# Substitutions in a nanobody directed at an acyl carrier protein

The target was an acyl carrier protein from Actinomycetes.

Target sequence: MPAADPSLSTRLRGMSAGERERLLLDVVTECTSSVLGYHDPAELEPDLTFPEAGVDSLTATEIRGRIAARIGVPVPRARFDAGTTLAEAAVILAALVAEAHEASDV

Starting nanobody, numbered sequentially along the chain: QVQLQESGGGLVQPGGSLRLSCAASGSVSGLGWVGWYRQPPGKQREWVATIGVLGTINYADSVKGRFAISRDNAKNTVYLQMNDLKPEDTAVYYCNARDFLESSWGQGTQVTVSS

A model of the two together, with the target as the first chain:
Amino acid sequence: MPAADPSLSTRLRGMSAGERERLLLDVVTECTSSVLGYHDPAELEPDLTFPEAGVDSLTATEIRGRIAARIGVPVPRARFDAGTTLAEAAVILAALVAEAHEASDV
Amino acid sequence: QVQLQESGGGLVQPGGSLRLSCAASGSVSGLGWVGWYRQPPGKQREWVATIGVLGTINYADSVKGRFAISRDNAKNTVYLQMNDLKPEDTAVYYCNARDFLESSWGQGTQVTVSS
């Protein structure tokens, strides 16, 4: 297993909004599948809500923590609710990344 | 849009090795999650291995210990090293990456294991 790619934050900074959403859906899917023990991430369809995928409050906290550690941006609980799908989470994360980049550039 | 191209297939004797490549091109800033699948003659496509953007690796039980998946981010390429090949590994091998809400598939590369 390769070590965590230290350039993930750099890749995200260089992407368009749409590219960020695409890559971040893959990040969400990977973190969610790892925490829940899925072997084939294709089982996690983008339009599933996190509860439909089997996520509860404990695993949701673990998933957000893993994502934050990998993208280098805080992932506040308040930005998500029980109706959020994996795809919607990717859109939210892309916005958080963009917000972080704007704050740094000031 | 992501475009994927598999290569490295061929004819090999039982016990042999092959290395498959899945190269991404198009407007993607890099590969995220990539899965390898195979379709044996007359059977449905089945999952083989996955490597995630964060480095998580999983294998189907039938290939565990014989196949190794890896990635080279600089080349936007994912590899499948296949060792100790058996006749039952004969299939068309496909790679798959998600393009947001839809899958992006390669054209496939044929692997034939025959004496």

All structures and effects on binding described here were computed, and none was tested by experiment.

## Trial 1: Leu54→Thr/Asn58→Glu

Leu54→Thr/Asn58→Glu yielded a binder predicted to grip the target far less firmly than the starting design, which remained the incumbent. In CDR2, Leu54 had rested against target Val27, Glu30 and Arg70, while Asn58 grazed target His39. The variant could not be placed reliably, but threonine may have been too short and polar to replace leucine.

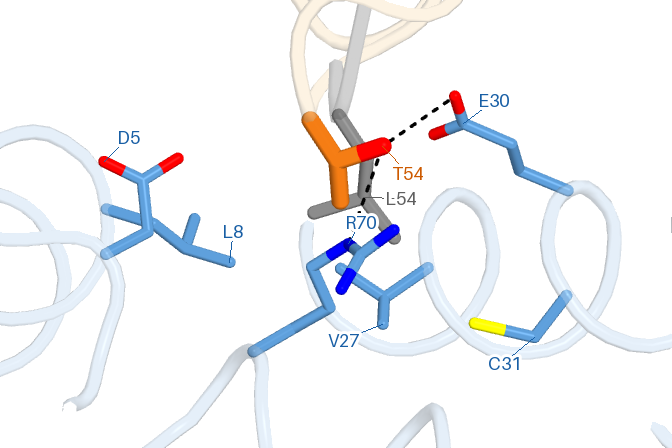
Leu54→Thr near target Val27, Glu30 and Arg70, with the old side chain gray, the new one orange and target residues blue. Dashes in these pictures mark polar contacts in a single prediction; the text counts only contacts that most of the models share.

## Trial 2: Trp33→His/Gly52→Ser/Gly55→Tyr

As a variant of the incumbent, Trp33→His/Gly52→Ser/Gly55→Tyr was a much weaker predicted binder. Trp33 in CDR1 had covered target Asp26, Pro41 and Ala42, and both CDR2 glycines lay at the edge of target Glu30. No dependable complex emerged, leaving lost packing and crowding near Glu30 as possible causes.

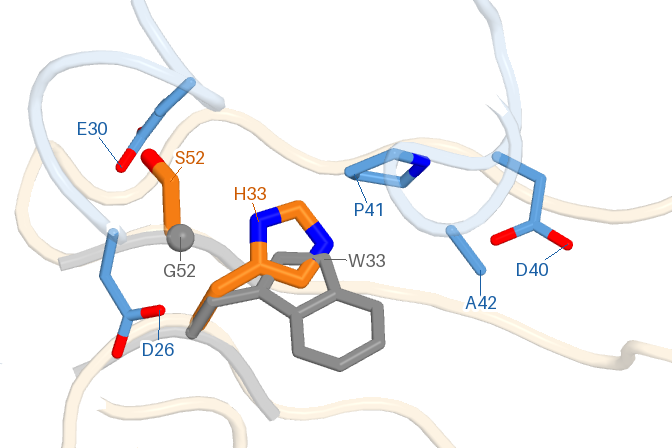
Trp33→His/Gly52→Ser laid onto the incumbent's pose, near target Asp26, Glu30 and Pro41.

## Trial 3: Leu54→Gln/Asp99→Tyr

For Leu54→Gln/Asp99→Tyr, predicted affinity fell relative to the incumbent. Glutamine put a polar amide where leucine had met target Val27, and tyrosine removed the CDR3 charge that had formed a salt bridge with target Arg22. Either could have mattered, although the new contacts were unresolved.

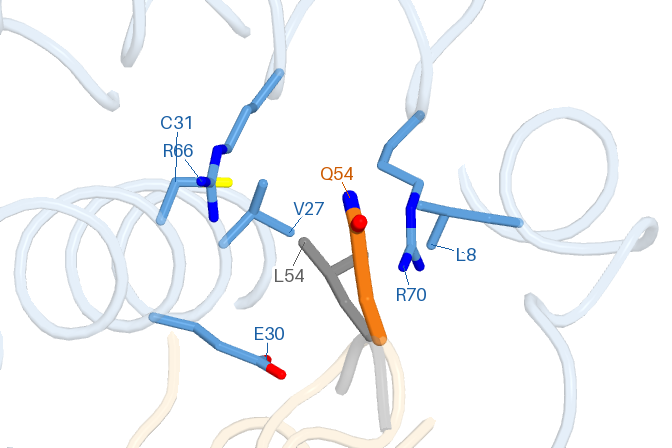
Leu54→Gln laid onto the incumbent's pose, near target Val27, Glu30 and Arg70.

## Trial 4: Trp33→Ile/Phe100→Tyr

Trp33→Ile/Phe100→Tyr amounted to an upgrade in modelled binding, and both substitutions were carried forward. Ile33 kept the packing against target Asp26 and Pro41, exchanged Ala42 for Thr29, and gave up a backbone hydrogen bond to Asp26. Binder Arg98 also lost its hydrogen bond to target Thr29.

In CDR3, Tyr100 retained the contacts with target Glu21 and Leu25, adding packing against Arg22 and a hydrogen bond to Glu21. A ring tipped with a hydroxyl plausibly suited this partly charged, partly hydrophobic helix surface.

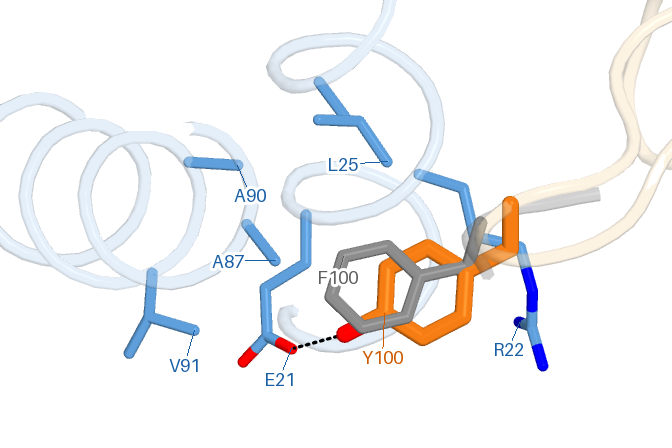
Phe100→Tyr beside target Glu21, Arg22 and Leu25.

## Trial 5: Leu54→Gln/Gly55→Ser/Tyr100→Glu

The prediction for Leu54→Gln/Gly55→Ser/Tyr100→Glu was a large loss of binding against the new incumbent. No trustworthy arrangement was found. Glutamate at binder position 100 removed the ring and would have faced a like charge on target Glu21, while the CDR2 substitutions may have disturbed the fit around target Glu30.

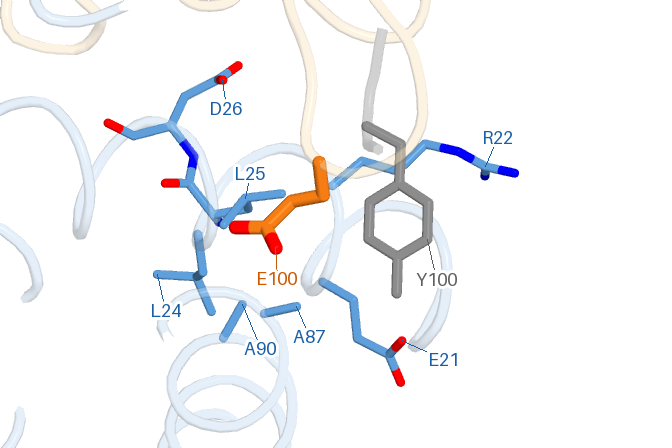
Tyr100→Glu laid onto the incumbent's pose, near target Glu21, Arg22 and Leu25.

## Trial 6: Gly30→Met/Gly52→Leu/Arg98→Phe

Gly30→Met/Gly52→Leu/Arg98→Phe gave a binder expected to hold the target much less firmly than the incumbent. Binder Gly30 had made no consistent contact, and Gly52 and Arg98 only brushed the target. With the variant's position uncertain, these sparse contacts did not explain the loss.

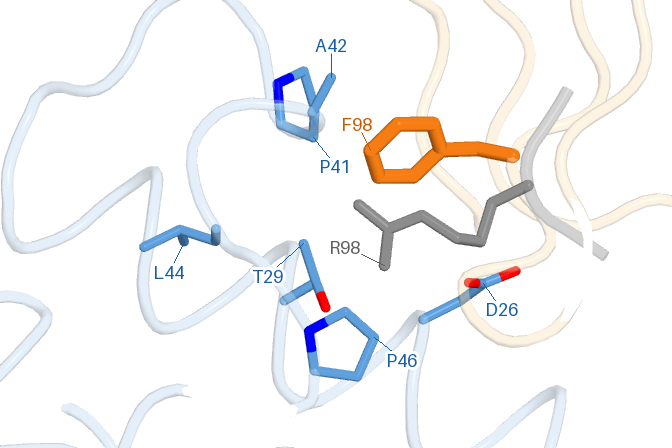
Arg98→Phe near target Thr29, Pro41, Leu44 and Pro46.

## Trial 7: Ile33→Tyr/Asn58→Ser/Tyr100→Phe

Compared with the incumbent, Ile33→Tyr/Asn58→Ser/Tyr100→Phe was a weaker binder in the model. Tyr33 recovered the backbone hydrogen bond to target Asp26 but lost the packing against Thr29, and Ser58 only skimmed target His39, against which asparagine had settled. Phe100 preserved the ring's packing without the hydrogen bond to target Glu21. This suggested a useful role for the hydroxyl without isolating it.

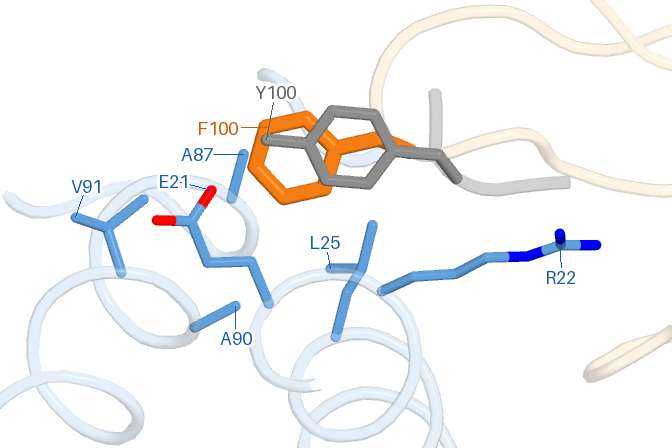
Tyr100→Phe beside target Glu21, Arg22 and Leu25.

## Trial 8: Leu54→Asp/Arg98→Glu

For Leu54→Asp/Arg98→Glu, computed affinity dropped far below the incumbent's. Leu54 had lain against target Glu30, and Arg98 near target Asp26, so both substitutions would have brought carboxylates toward acidic residues. Repulsion was a reasonable inference, though no reliable structure was available to support it.

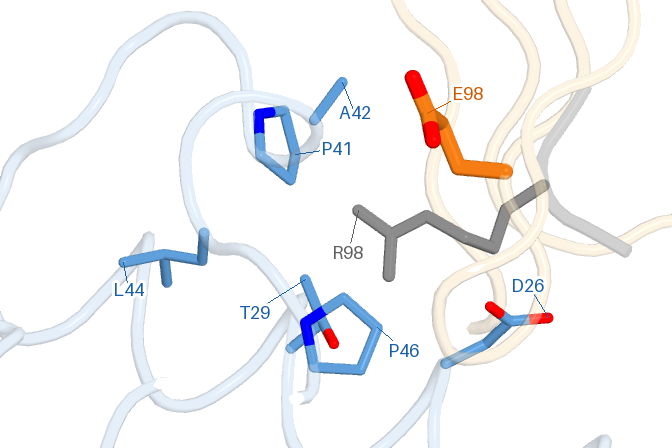
Arg98→Glu laid onto the incumbent's pose, near target Asp26, Pro41 and Leu44.

## Trial 9: Gly52→Tyr/Leu54→Met/Asn58→Thr

Gly52→Tyr/Leu54→Met/Asn58→Thr represented a large upgrade in predicted binding and became the incumbent. Where glycine had scarcely reached the target, Tyr52 lay against its Glu30, Ser33 and Pro41 and hydrogen-bonded to Ser33. The longer, flexible Met54 kept leucine's packing partners and also reached target Leu8, retaining the backbone hydrogen bond to Glu30 but losing the one to Arg70.

Thr58 formed a hydrogen bond to the backbone of target His39, and binder Arg98 gained one to the backbone of target Pro41. The broader CDR2 footprint probably underlay the improvement, although the three contributions could not be separated.

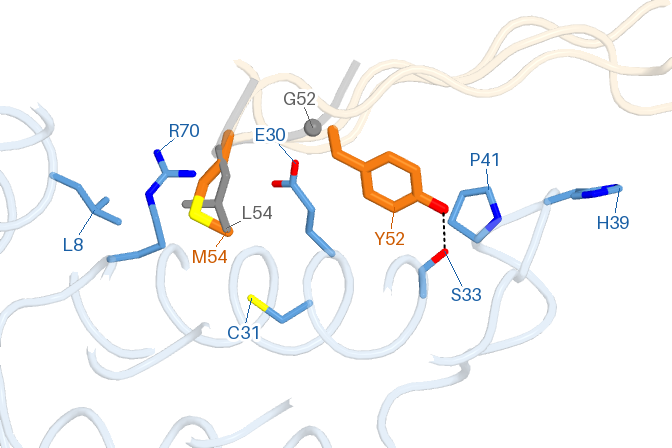
Leu54→Met/Gly52→Tyr among target Leu8, Glu30, Ser33, Pro41 and Arg70.

## Trial 10: Gly32→Lys/Tyr52→Phe

The computed verdict on Gly32→Lys/Tyr52→Phe was a loss of binding relative to the new incumbent. Lys32 in CDR1 only grazed target Asp26, as glycine had. Phe52 kept the ring's packing but could not hydrogen-bond to target Ser33. That bond may have mattered, and a new one from binder Thr50 to the backbone of target His39 apparently did not compensate.

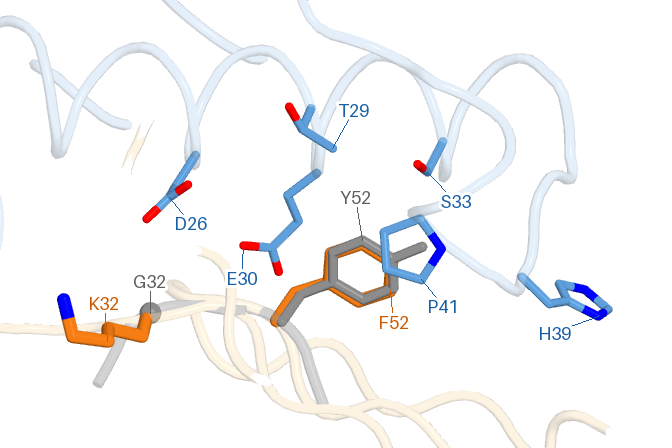
Tyr52→Phe/Gly32→Lys near target Asp26, Glu30, Ser33 and Pro41.

## Trial 11: Asp99→Glu/Tyr100→Arg

With Asp99→Glu/Tyr100→Arg, modelled affinity declined from that of the incumbent. Glu99 kept the negative charge yet lost the salt bridge to target Arg22, suggesting that side-chain length mattered too. Arg100 formed a salt bridge with target Glu21 and still leaned on Arg22, but no longer packed against Glu21 or Leu25.

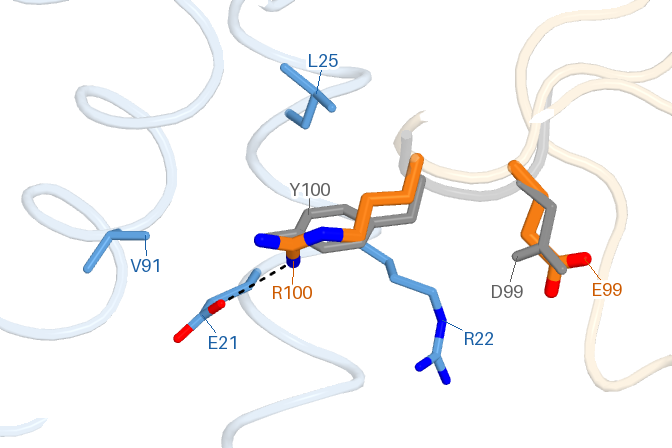
Tyr100→Arg/Asp99→Glu beside target Glu21, Arg22 and Leu25.

## Trial 12: Ile33→Trp/Tyr52→Gly

Ile33→Trp/Tyr52→Gly, which restored two starting residues, produced a far looser predicted grip than the incumbent's. Trp33 hydrogen-bonded to target Asp26 and met Ala42, but lost isoleucine's packing against Thr29 and Pro41. Gly52 surrendered nearly all of tyrosine's contacts, and binder Arg98 lost its bond to the backbone of target Pro41. Three contacts with that proline thus vanished together, a plausible part of the cost.

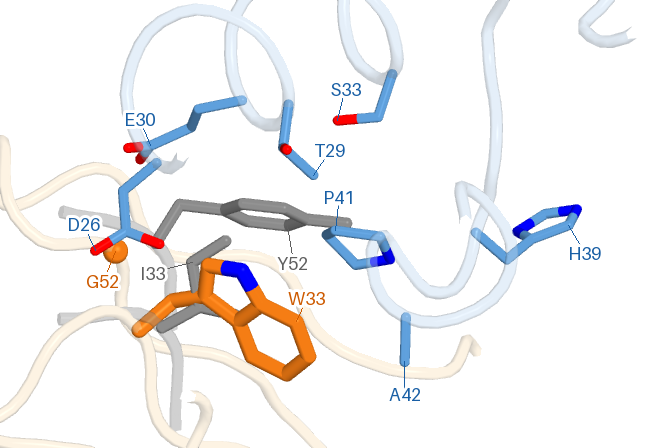
Ile33→Trp/Tyr52→Gly near target Asp26, Thr29, Ser33 and Pro41.

## Trial 13: Arg98→Tyr/Asp99→Asn/Tyr100→Met

As a variant of the incumbent, Arg98→Tyr/Asp99→Asn/Tyr100→Met was predicted to be a far weaker binder. Arg98 had hydrogen-bonded to the target backbone at Pro41 and Leu44, while its two neighbors engaged target Arg22 and Glu21. The variant found no convincing placement, perhaps because CDR3 had lost the groups behind all these polar links.

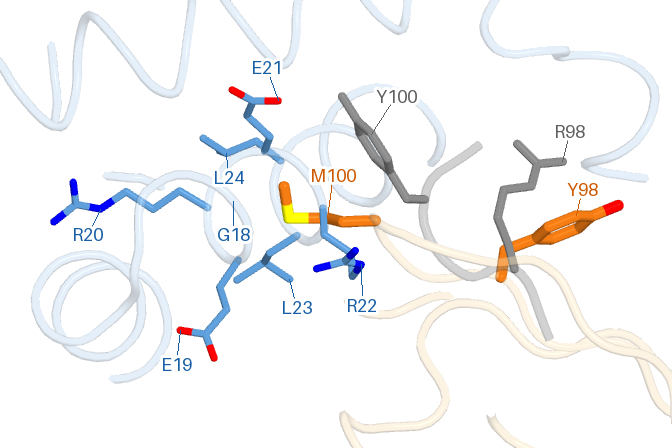
Tyr100→Met/Arg98→Tyr laid onto the incumbent's pose, with target Glu21, Arg22 and Leu23.

## Trial 14: Gly32→Phe/Val53→Pro

For Gly32→Phe/Val53→Pro, expected affinity fell steeply from the incumbent's. Val53 had nestled against target Leu23, Asp26 and Val27, with a backbone hydrogen bond to Glu30. Proline lacks an amide hydrogen and may have broken that bond, while Phe32 may have crowded target Asp26. The complex was too uncertain to tell.

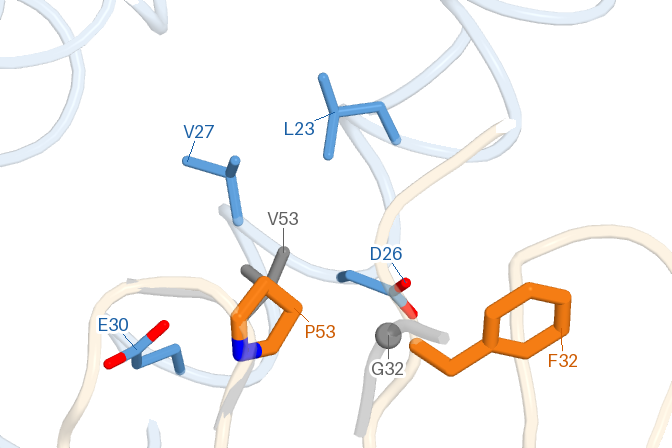
Val53→Pro/Gly32→Phe laid onto the incumbent's pose, near target Leu23, Asp26, Val27 and Glu30.

## Trial 15: Gly32→Lys/Ile33→Tyr/Gly55→Asn

Gly32→Lys/Ile33→Tyr/Gly55→Asn was a severe downgrade from the incumbent in modelled binding. Ile33 had fitted against target Asp26, Thr29 and Pro41, and the Gly55 backbone had bonded to target Glu30. Lys32 and Tyr33 had each appeared earlier in a defined complex, whereas this variant gave none, casting suspicion on Asn55 or on the combination.

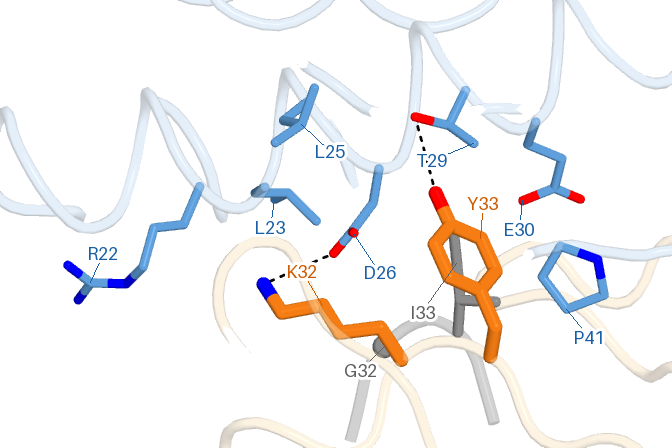
Ile33→Tyr/Gly32→Lys near target Asp26, Thr29 and Pro41.

## Trial 16: Thr50→Asn/Arg98→Lys/Tyr100→Phe

The prediction for Thr50→Asn/Arg98→Lys/Tyr100→Phe was a heavy loss of binding against the incumbent. Thr50 had rested on target Pro41, and Tyr100 had hydrogen-bonded to target Glu21. Lysine preserved the charge at binder position 98 but lacked arginine's branched guanidinium, which can bridge two backbone carbonyls. Without a credible bound structure, the cause remained open.

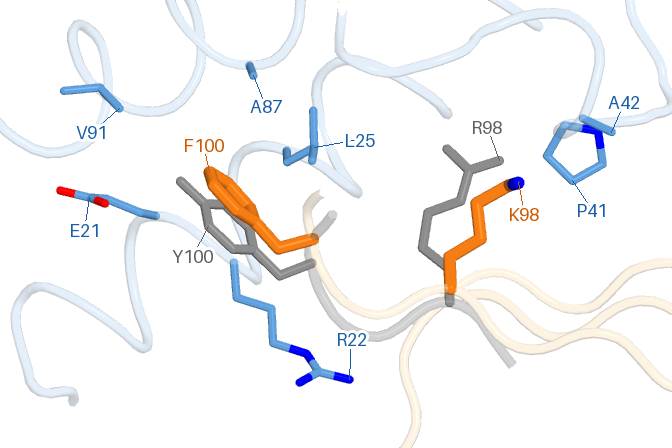
Tyr100→Phe/Arg98→Lys near target Glu21, Leu25 and Pro41.

## Trial 17: Asp99→Asn/Tyr100→Asp

Asp99→Asn/Tyr100→Asp yielded a binder computed to grip much less firmly than the incumbent. Neutral Asn99 lost the salt bridge to target Arg22, and Asp100 made no lasting contact, possibly repelled by target Glu21. Elsewhere, binder Arg98 replaced Leu101 against target Pro46, and binder Tyr52 lost its hydrogen bond to target Ser33.

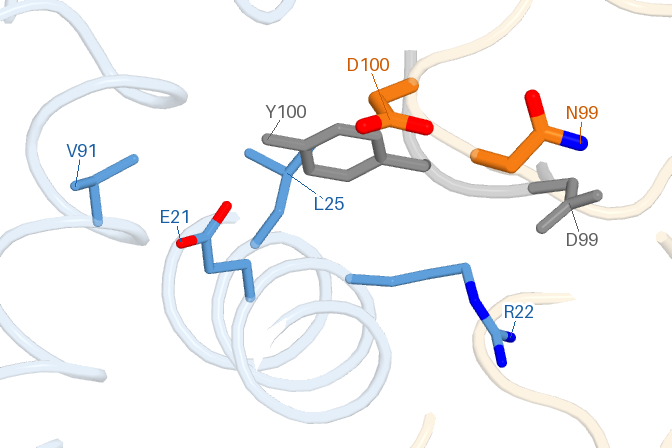
Tyr100→Asp/Asp99→Asn with target Glu21, Arg22 and Leu25.

## Trial 18: Val53→Ser/Met54→Ala

Set against the incumbent, Val53→Ser/Met54→Ala was a weaker predicted binder. Ser53 gained a hydrogen bond to target Asp26 but let go of Leu23, Val27 and Glu30, and Ala54 made only glancing contacts. Binder Tyr52 withdrew from target Ser33, and the binder's Thr56 backbone released target Glu30. These losses seemingly outweighed the gains, which included a bond from binder Ser29 to target Arg22.

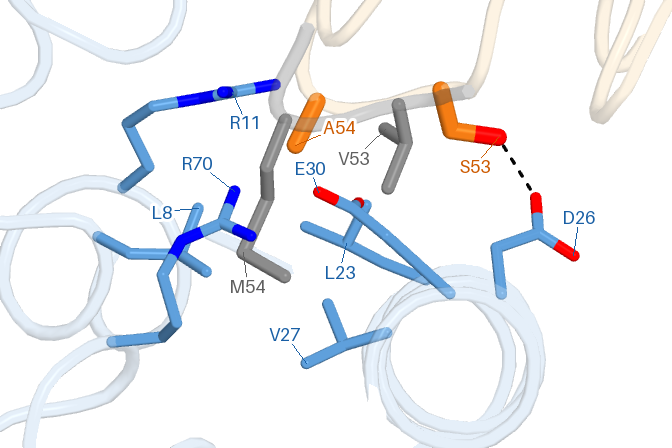
Met54→Ala/Val53→Ser near target Leu8, Leu23, Asp26, Val27 and Glu30.

## Trial 19: Thr58→Ser/Arg98→Val

For Thr58→Ser/Arg98→Val, predicted affinity fell sharply relative to the incumbent. Both original residues had bonded to the backbone of a target loop, Thr58 at His39 and Arg98 at Pro41 and Leu44. Serine retained a hydroxyl, but valine offered neither arginine's reach nor its donors, which may explain why no secure binding mode appeared.

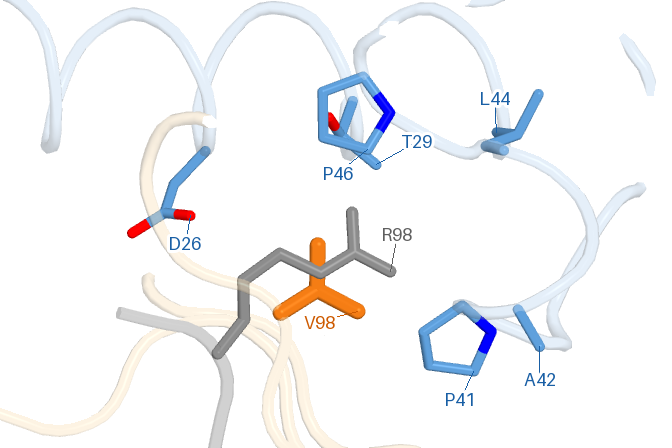
Arg98→Val near target Pro41, Leu44 and Pro46.

## The resulting design

The best design came from trial 9 and was predicted to bind far better than the starting nanobody. It carried Trp33→Ile/Gly52→Tyr/Leu54→Met/Asn58→Thr/Phe100→Tyr.

Final sequence: QVQLQESGGGLVQPGGSLRLSCAASGSVSGLGIVGWYRQPPGKQREWVATIYVMGTITYADSVKGRFAISRDNAKNTVYLQMNDLKPEDTAVYYCNARDYLESSWGQGTQVTVSS

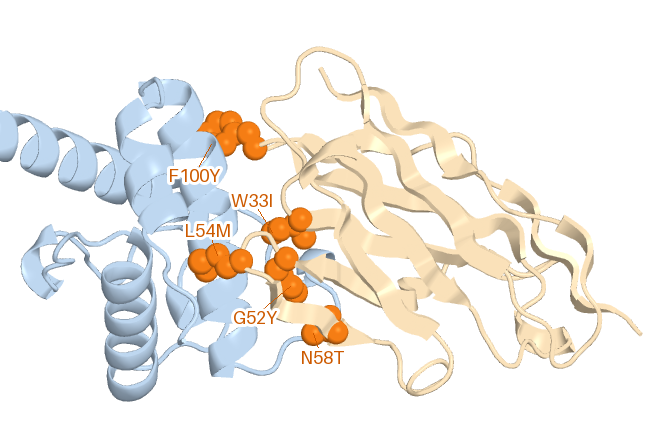
The final complex, with the target pale blue, the binder pale orange and side chains that differ from the start as orange spheres.

## What the predictions favored

Every trial combined substitutions, so preferences at single positions were inferences. Around target Val27 and Glu30, the predictions favored hydrophobic CDR2 side chains, valine at 53 and methionine at 54, beside a tyrosine at 52 able both to pack and to bond to target Ser33. The binder backbone from Val53 through Thr56 held target Glu30 with hydrogen bonds.

Along the target loop from His39 to Pro46, the favored binder offered a compact Ile33 for packing, with Thr58 and Arg98 bonding to the target backbone. Its Thr50, Leu101 and framework residues Tyr37 and Trp47 completed that surface. At target Glu21, Arg22 and Leu25, the preferred pair was a short acid at binder position 99 and tyrosine at 100.

The predictions disfavored variants with small or polar residues at binder position 54, proline or serine at 53, new acids at 54, 58, 98 or 100, or side chains added at Gly32 or Gly55. Even conservative exchanges at Arg98 and Asp99 accompanied losses, suggesting that this target called for the proper reach and hydrogen-bond geometry as well as complementary charge.